Substitutions in a minibinder against a Fibrobacter flavodoxin domain-containing protein

The binder covered a surface of helix, neighbouring strands and loops on its target, a flavodoxin domain-containing protein from Fibrobacter. All structures and outcomes described here were computed, and none was measured at the bench.

Target sequence: MNSIIIYGSRYGSTKRYAERLAEITGLKAVFYTDVKNVADYDRVVYLGALCAGGVMGLKKTVCGLSASQELFVATVGLADPTDAENVNHIRGCIKKQVPASHYDESKIFHLRGAIDYTPMANKSTS

Starting binder, 92 residues: NRPRPSNKYVKKTLKQVFKTFEKYREEVSKATPSIQKDFDDLYKEAKELSKEIKSKPDDDYTDEEYQEAYEKFYQDFDNFIQLIKIRVLLNQ

Modelled complex:
Amino acid sequence: MNSIIIYGSRYGSTKRYAERLAEITGLKAVFYTDVKNVADYDRVVYLGALCAGGVMGLKKTVCGLSASQELFVATVGLADPTDAENVNHIRGCIKKQVPASHYDESKIFHLRGAIDYTPMANKSTS
Amino acid sequence: NRPRPSNKYVKKTLKQVFKTFEKYREEVSKATPSIQKDFDDLYKEAKELSKEIKSKPDDDYTDEEYQEAYEKFYQDFDNFIQLIKIRVLLNQ
């Protein structure tokens, strides 16, 4: 089973969560524009920041997937993911970006952007 | 501007938090020391929050400072658990 972590933003929490997930899973994490051939993997774990149009970089990444490849999506945003209205909105965006064959709510995860308790110089904006 | 929940609600939610810690304890024990430390720090924070609310009347609303600390904890806890869930699914 060949798996990769792909992340859609170099700034803020998304990259930090991708690096943390890489440590947790032992997988390599790669920025989405640096992925050479996404079709080489059996499973793709995509971490993406939320924006007005949905999940950044997700559509581009999914366009390269075959139906046999497995897709996991983790969103990173400032909205509270324990609020059902927020989750429903986010999942609606994902449903538009991902073909029905890859849309599986059991493989979708929602992360809230980290509250910054470190010095202000490390603060990011979305 | 959500209204603050009752102490009873938060006590119940903390019981579920502890069940979740126990559910993933073995999986985390197989992870790196850094991940184990994050788990242990969150567990300690949950215990402190549980100890503080234990003496408070069930029917009262949570006080403001407590609720702020609880919500920050829960956000960190939930984010950590989501990452562990991904690890579990990928190891199957």

The target's helical face presented Tyr17, Arg20, Leu21, Glu23, Ile24 and Thr25, and its strands contributed Arg43, Val45, Phe72 and Phe109 through Arg112. The binder met this surface mainly with helix 3, along with the start of helix 2 and the preceding loop. Each variant was made from, and compared with, the best design so far, initially the starting binder. All substitutions were in the binder.

1. The variant p.Leu83Glu + p.Lys85Pro + p.Gln92Glu underperformed severely in silico. Leu83 had rested against the target's Arg20, Leu21, Ile24 and Leu111, while Lys85 and Gln92 only grazed the target. The variant could not be placed reliably, so its contacts were unknown. A charge in a largely hydrophobic site and a proline within helix 3 were both plausible causes.

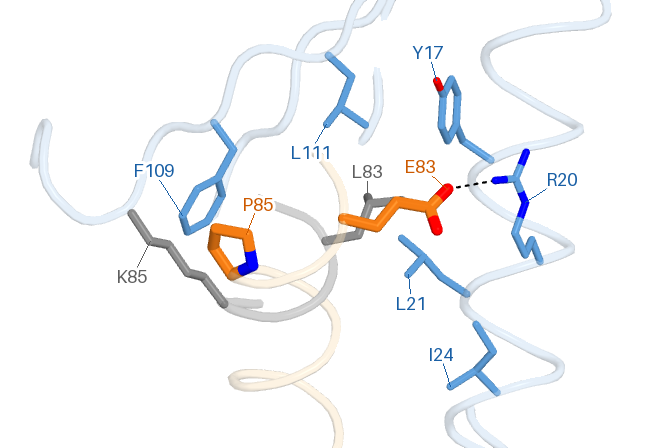
Close-up of p.Leu83Glu + p.Lys85Pro near the target's Leu21, Ile24, Phe109 and Leu111, with old side chains gray, new ones orange and target residues blue. In every panel, a dashed line is a polar contact in that particular model; a bond that most other predictions lack is treated as absent in the text.

2. Computed binding went down with p.Asp38Thr + p.Asp78Glu + p.Arg87Phe. Thr38 offered only a hydrogen bond to the target's Arg20, where aspartate had formed a salt bridge. Phe87 lay against the target's Ile24 and Thr25 but lacked arginine's hydrogen bond to the Ile24 backbone, and Glu78 had no lasting partner. The lost charge pair may have mattered, although it was not tested alone.

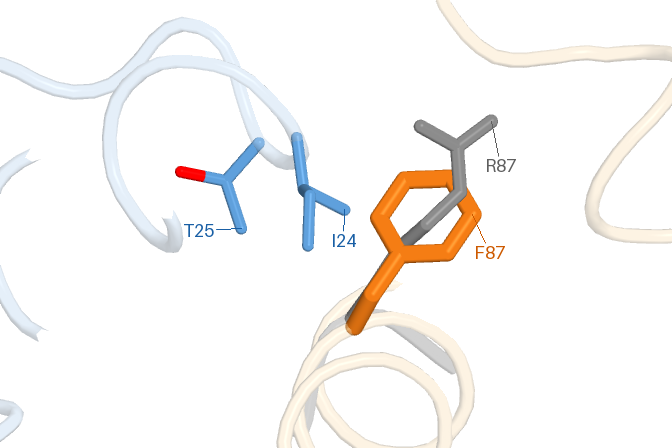
Close-up of p.Arg87Phe with the target's Ile24 and Thr25.

3. The combination p.Arg2His + p.Asn79Leu + p.Leu90Tyr was predicted to be highly damaging. His2 lost the salt bridge to the target's Asp80. Leu79 still touched the target's Tyr17 but could not reproduce asparagine's hydrogen bonds to that residue and the Arg112 backbone. The larger Tyr90 reached the target's Ser3 and Leu27 and left Thr25. Any of these changes could have contributed.

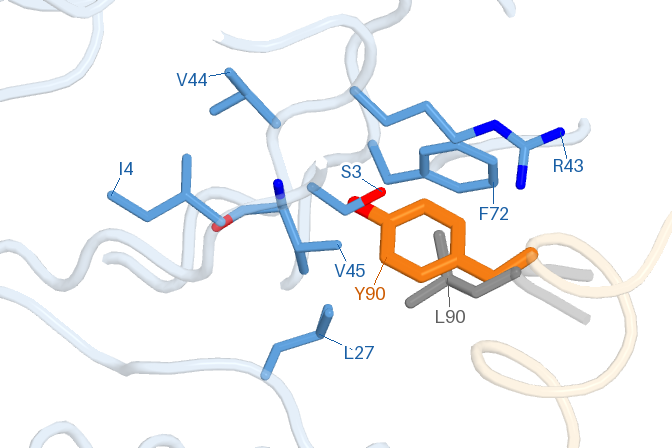
Close-up of p.Leu90Tyr with the target's Ser3, Leu27, Arg43, Val45 and Phe72.

4. The variant p.Leu83Tyr + p.Ile86Leu + p.Leu89Ala was expected to hurt binding. Tyr83 kept leucine's partners and added the target's Tyr17, which the binder's Asn79 no longer lay against. Leu86 retained the target's Leu21 and Phe109, whereas the short Ala89 kept Phe72 but lost Phe109. Crowding at position 83 and thinner packing at 89 were possible explanations.

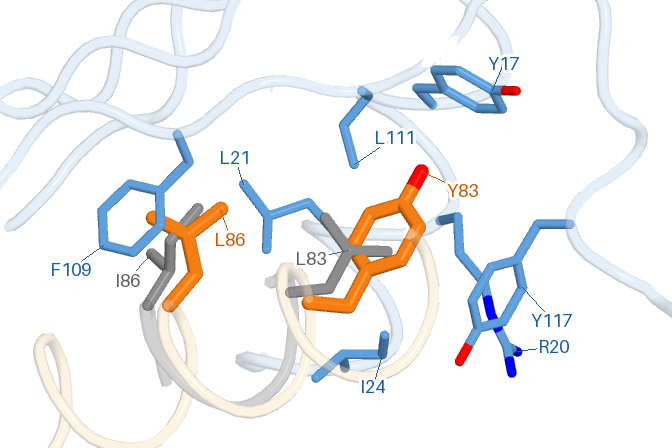
Close-up of p.Leu83Tyr + p.Ile86Leu with the target's Tyr17, Leu21, Ile24, Phe109 and Leu111.

5. The substitution p.Ser34Arg was predicted to be tolerated, with essentially no change. At the start of helix 2, serine had hydrogen-bonded to the target's Arg20. Arginine instead formed a salt bridge with the target's Glu23, apparently trading one polar interaction for another of similar value. It was not retained.

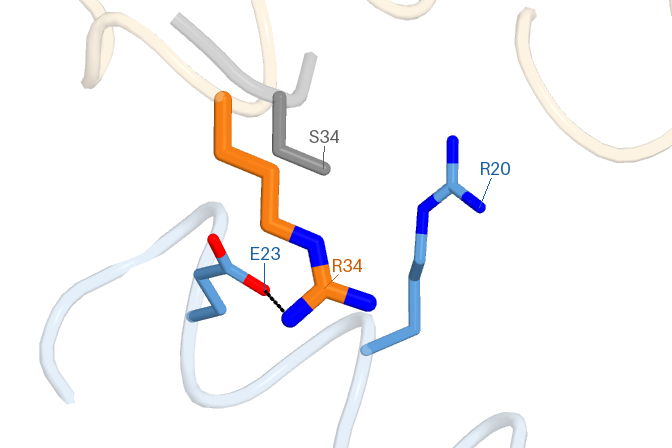
Close-up of p.Ser34Arg with the target's Arg20 and Glu23.

6. With p.Asp38Glu + p.Glu48Lys, computed binding went up. Glu38 preserved the salt bridge to the target's Arg20, and position 48, further along helix 2, had no persistent target contact before or after. The longer acid may have reached Arg20 more comfortably, but the contacts did not explain the gain. Both substitutions were carried forward.

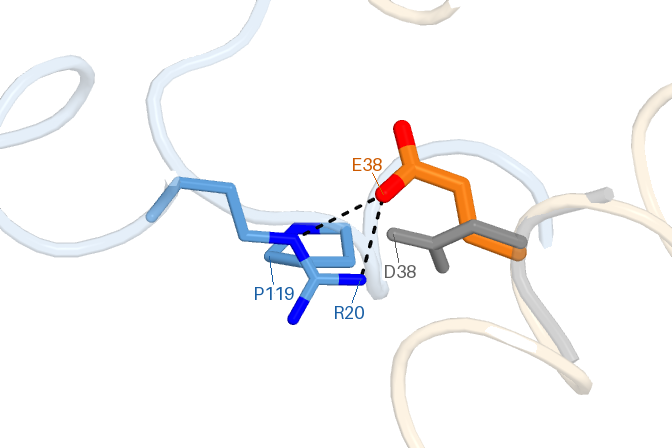
Close-up of p.Asp38Glu with the target's Arg20 and Pro119.

7. The variant p.Gln75Asp + p.Asp78Asn + p.Ile84Met outperformed the best design so far in silico. Gln75 had simply leaned against the target's Arg112, whereas Asp75 formed a salt bridge with it. Asn78 remained peripheral, Met84 touched the target's Ile24 more lightly than isoleucine had, and the binder's Ser34 gained a hydrogen bond to the target's Glu23. The new charge pair was a plausible but unisolated contributor, and all three substitutions were kept.

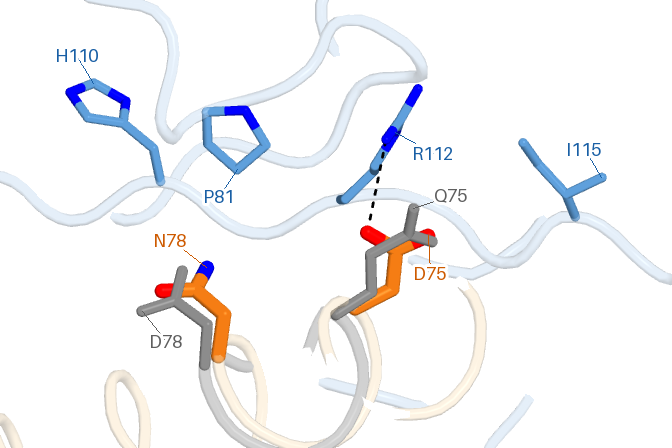
Close-up of p.Gln75Asp + p.Asp78Asn with the target's Pro81, His110 and Arg112.

8. Computed binding was about level after p.Thr32Asn. In the loop before helix 2, threonine had hydrogen-bonded to the target's Glu23, which asparagine only brushed. The binder's Ile35 also lost touch with Glu23, suggesting that these edge contacts mattered little. Thr32 stayed.

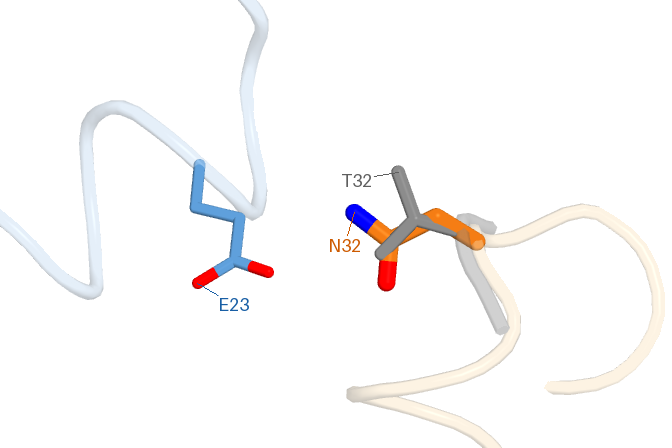
Close-up of p.Thr32Asn with the target's Glu23.

9. The pair p.Ile35Leu + p.Gln82Asn underperformed in silico. Leu35 kept the target's Ile24 but shifted from Glu23 to Arg20. The shorter Asn82 exchanged packing against the target's Leu111 for a hydrogen bond to the His110 backbone. The binder's Ser34, Leu83 and Leu90 also lost contacts, so these conservative changes may have loosened the wider fit.

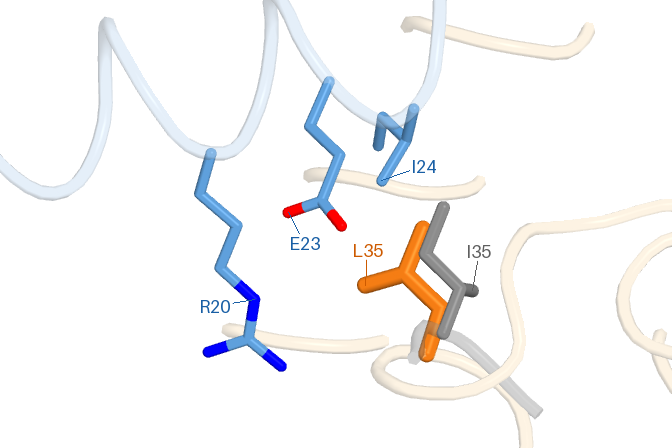
Close-up of p.Ile35Leu with the target's Arg20, Glu23 and Ile24.

10. Computed binding fell steeply with p.Asn79Tyr. Midway along helix 3, asparagine had hydrogen-bonded to the target's Tyr17 and Arg112 backbone while nestling against Tyr17 and Leu111. Tyrosine kept only the packing against Tyr17. The site appeared to need a compact amide able to link the target's helix and strand.

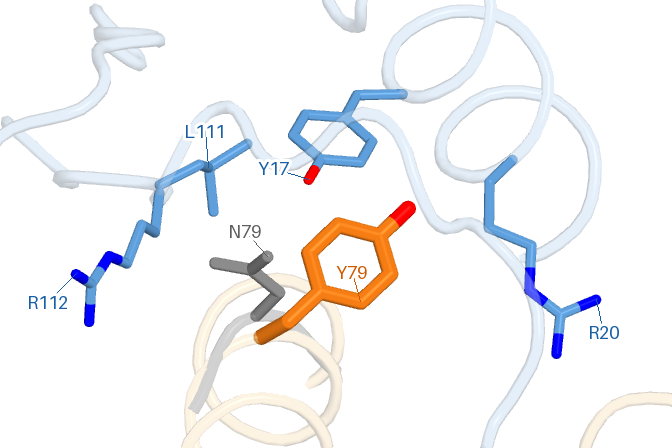
Close-up of p.Asn79Tyr with the target's Tyr17, Leu111 and Arg112.

11. The substitution p.Asn79Lys was predicted to be very damaging. Like leucine and tyrosine, lysine touched the target's Tyr17 without recovering asparagine's hydrogen bonds or its contact with Leu111. The binder's Ser34 and Lys85 lost contacts too. A flexible hydrogen-bond donor was seemingly no replacement for the amide's geometry.

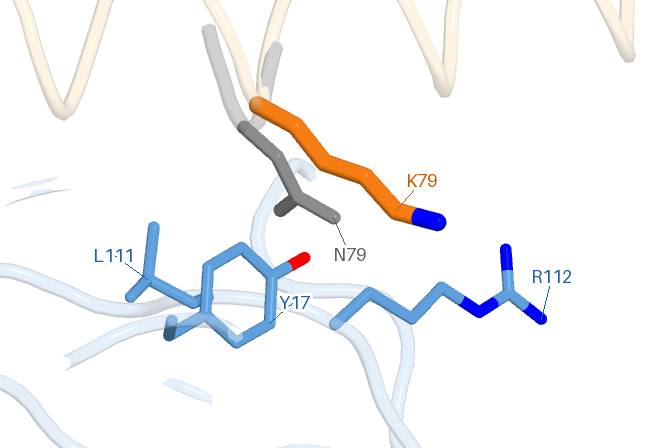
Close-up of p.Asn79Lys with the target's Tyr17, Leu111 and Arg112.

12. The variant p.Ile35Asp + p.Asp76Ser was expected to hurt binding badly. Asp35 gained a salt bridge to the target's Arg20 but gave up isoleucine's packing against Glu23 and Ile24. The binder's Thr32 and Ser34 lost hydrogen bonds to the same helix, while position 76 remained marginal. The new charge pair probably could not make up for the lost nonpolar cover and the disturbed neighbours.

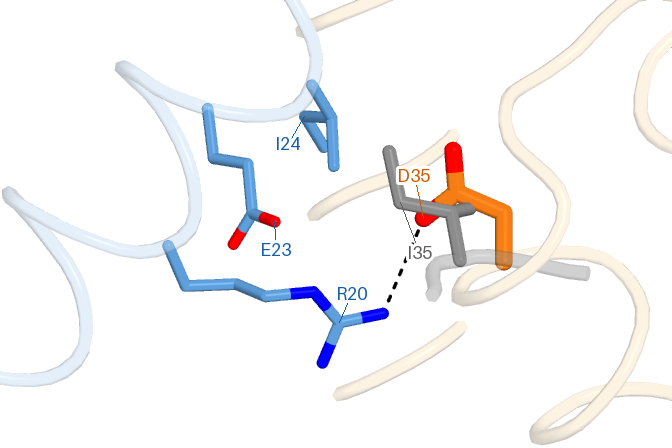
Close-up of p.Ile35Asp with the target's Arg20, Glu23 and Ile24.

13. A large drop in computed binding followed p.Glu71Ala + p.Gln82Asn + p.Leu90Phe. Position 71 had no stable target contact in either form, and Asn82 again traded the target's Leu111 for the His110 backbone. Phe90 kept the target's Arg43, Val45 and Phe72 but swapped Thr25 for Ser3 and Leu27. The ring may have fitted poorly, although its effect could not be separated from the others.

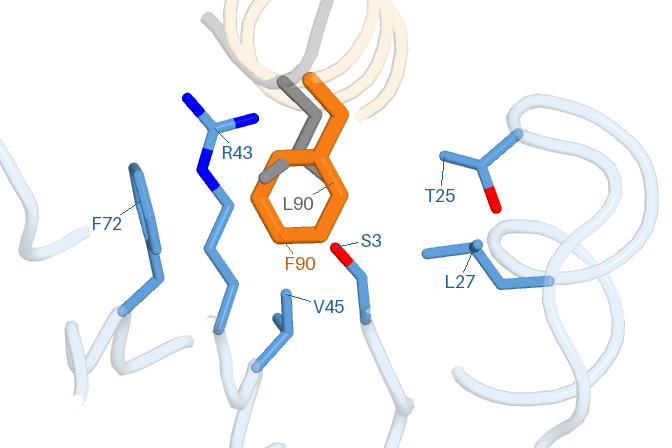
Close-up of p.Leu90Phe with the target's Ser3, Thr25, Leu27, Arg43, Val45 and Phe72.

14. The combination p.Arg2Tyr + p.Ser34Gln + p.Lys85Phe underperformed by a wide margin in silico. Beforehand, Arg2 had no persistent partner, Ser34 hydrogen-bonded to the target's Arg20 and Glu23, and Lys85 lay against the target's Phe109. No dependable binding arrangement emerged for the variant, so contacts could not explain the loss.

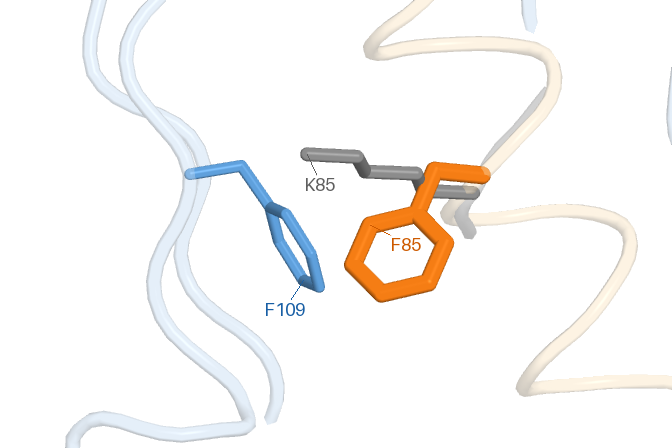
Close-up of p.Lys85Phe with the target's Phe109.

15. On its own, p.Leu90Tyr was predicted to be severely damaging. Near the end of helix 3, leucine had sat among the target's Thr25, Arg43, Val45 and Phe72. Tyrosine kept the main-chain hydrogen bond to Arg43 but moved toward Ser3 and Leu27, leaving Val45 and Phe72. Together with the earlier variants at position 90, this suggested that an aromatic ring was too bulky for the site.

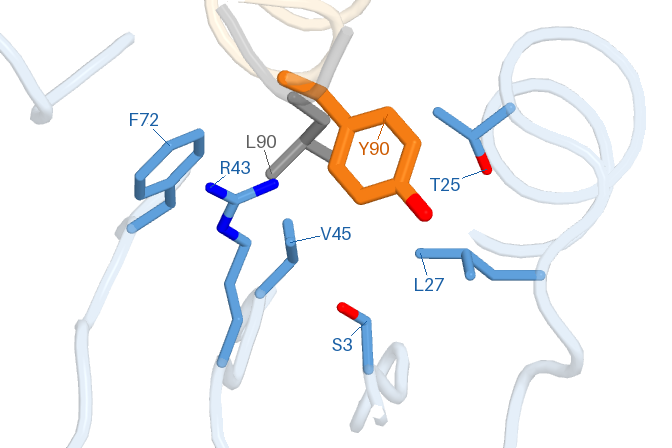
Close-up of p.Leu90Tyr with the target's Thr25, Leu27, Arg43, Val45 and Phe72.

16. The substitution p.Arg87His was predicted to be advantageous. Histidine gave up arginine's hydrogen bond to the target's Ile24 backbone and settled against Ile24 and Thr25. The binder's Thr32, Ile35 and Met84 gained packing along that helix, although Ser34 lost its bond to the target's Glu23. The compact ring may have allowed closer seating, but Phe87 had touched the same residues in variant 2, so ring contact alone did not guarantee a gain. His87 was carried forward.

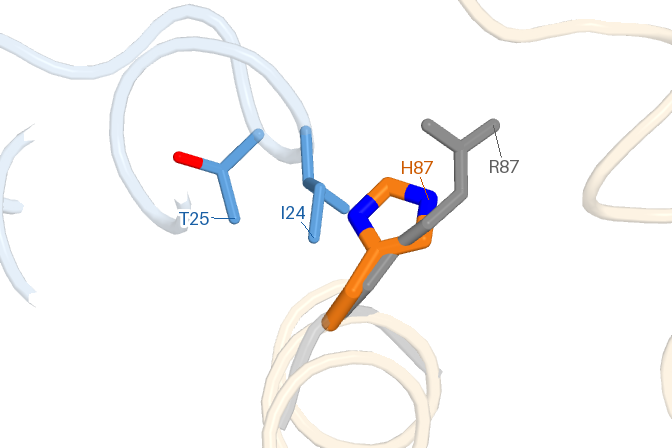
Close-up of p.Arg87His with the target's Ile24 and Thr25.

17. Computed binding declined with p.Lys72Leu + p.His87Arg. Neither residue at position 72 engaged the target consistently. Arg87 regained its hydrogen bond to the target's Ile24 backbone and lost Thr25, which the binder's Leu90 picked up. Since this reversed the preceding gain, the return to arginine was the likelier cause.

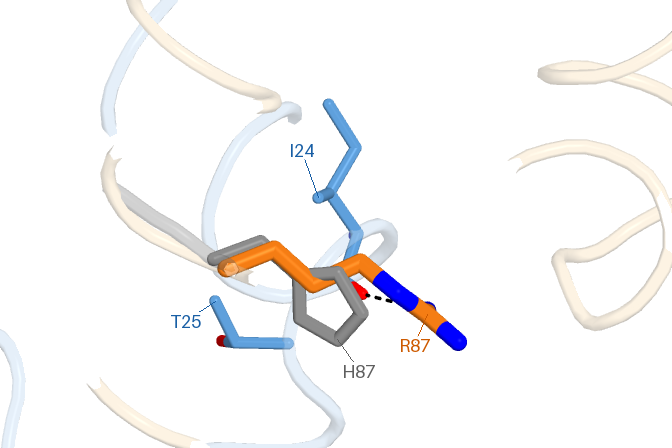
Close-up of p.His87Arg with the target's Ile24 and Thr25.

18. The variant p.Ser34Asp + p.His87Arg was expected to hurt binding greatly. Arg87 behaved as before, while Asp34 lost serine's hydrogen bonds and merely skimmed the target's Arg20. The binder's Thr32 and Ile35 both let go of the target's Glu23. The drop exceeded that of variant 17, suggesting an added cost from aspartate, perhaps through repulsion by Glu23.

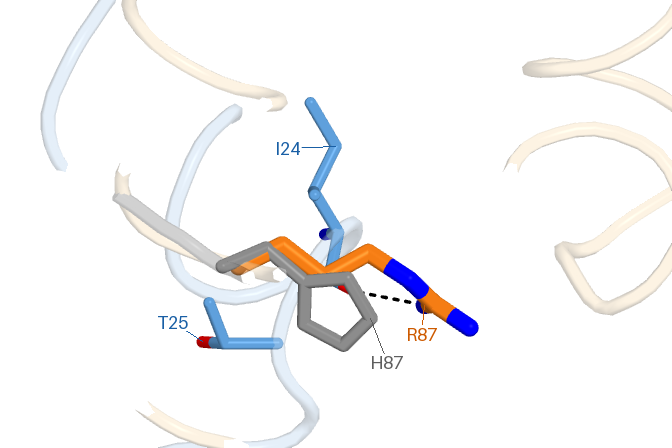
Close-up of p.His87Arg with the target's Ile24 and Thr25.

19. Alone, p.Lys72Leu left computed binding much as it was. Neither lysine nor leucine held a steady contact with the target from this part of helix 3, which supported attributing the loss in variant 17 to Arg87. Lys72 was kept.

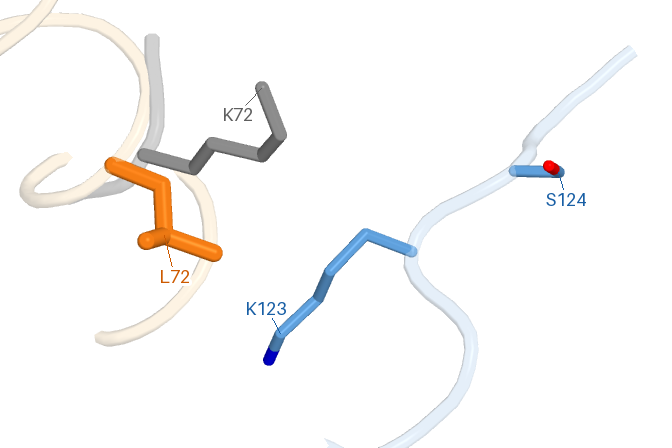
Close-up of p.Lys72Leu with the target's Lys123 and Ser124.

The overall best was variant 16, which carried p.Asp38Glu + p.Glu48Lys + p.Gln75Asp + p.Asp78Asn + p.Ile84Met + p.Arg87His. It far outperformed the starting binder in silico, and its interface was predicted with confidence.

Final binder: NRPRPSNKYVKKTLKQVFKTFEKYREEVSKATPSIQKEFDDLYKEAKKLSKEIKSKPDDDYTDEEYQEAYEKFYDDFNNFIQLMKIHVLLNQ

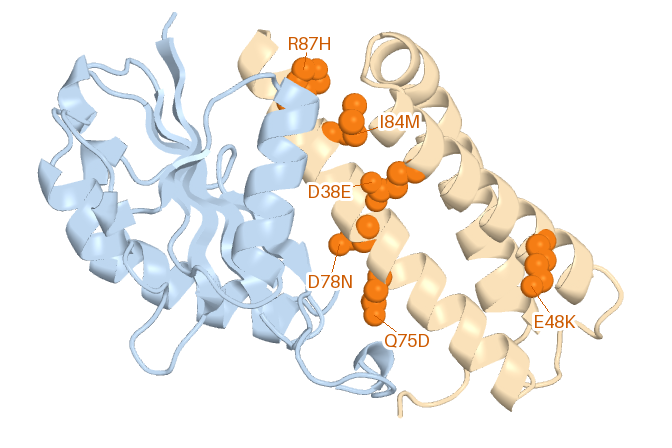
The whole final complex, with the target pale blue, the binder pale orange and side chains that differ from the start as orange spheres.

For this target, the predictions favored a helix 3 with aliphatic side chains over the hydrophobic patch: Leu83 against the target's Leu21, Ile24 and Leu111, Ile86 and Leu89 against Phe109, and Leu90 against Val45 and Phe72. Single substitutions gave the firmest support to Asn79, which bridged the target's Tyr17 and Arg112 backbone, to leucine over tyrosine at 90, and to histidine over arginine at 87. Evidence from combined substitutions favored acidic Glu38 and Asp75 opposite the target's Arg20 and Arg112, nonpolar Ile35 over Ile24, and Gln82 against Leu111. Binder positions 32 and 72 accepted the replacements tried, and position 34 accepted serine or arginine.

The predictions argued most clearly against tyrosine or lysine at binder position 79 and aromatic bulk at 90. Less directly, they disfavored acids at 34, 35 or 83, a ring at 83, a shortened side chain at 82 or 89, and proline within helix 3.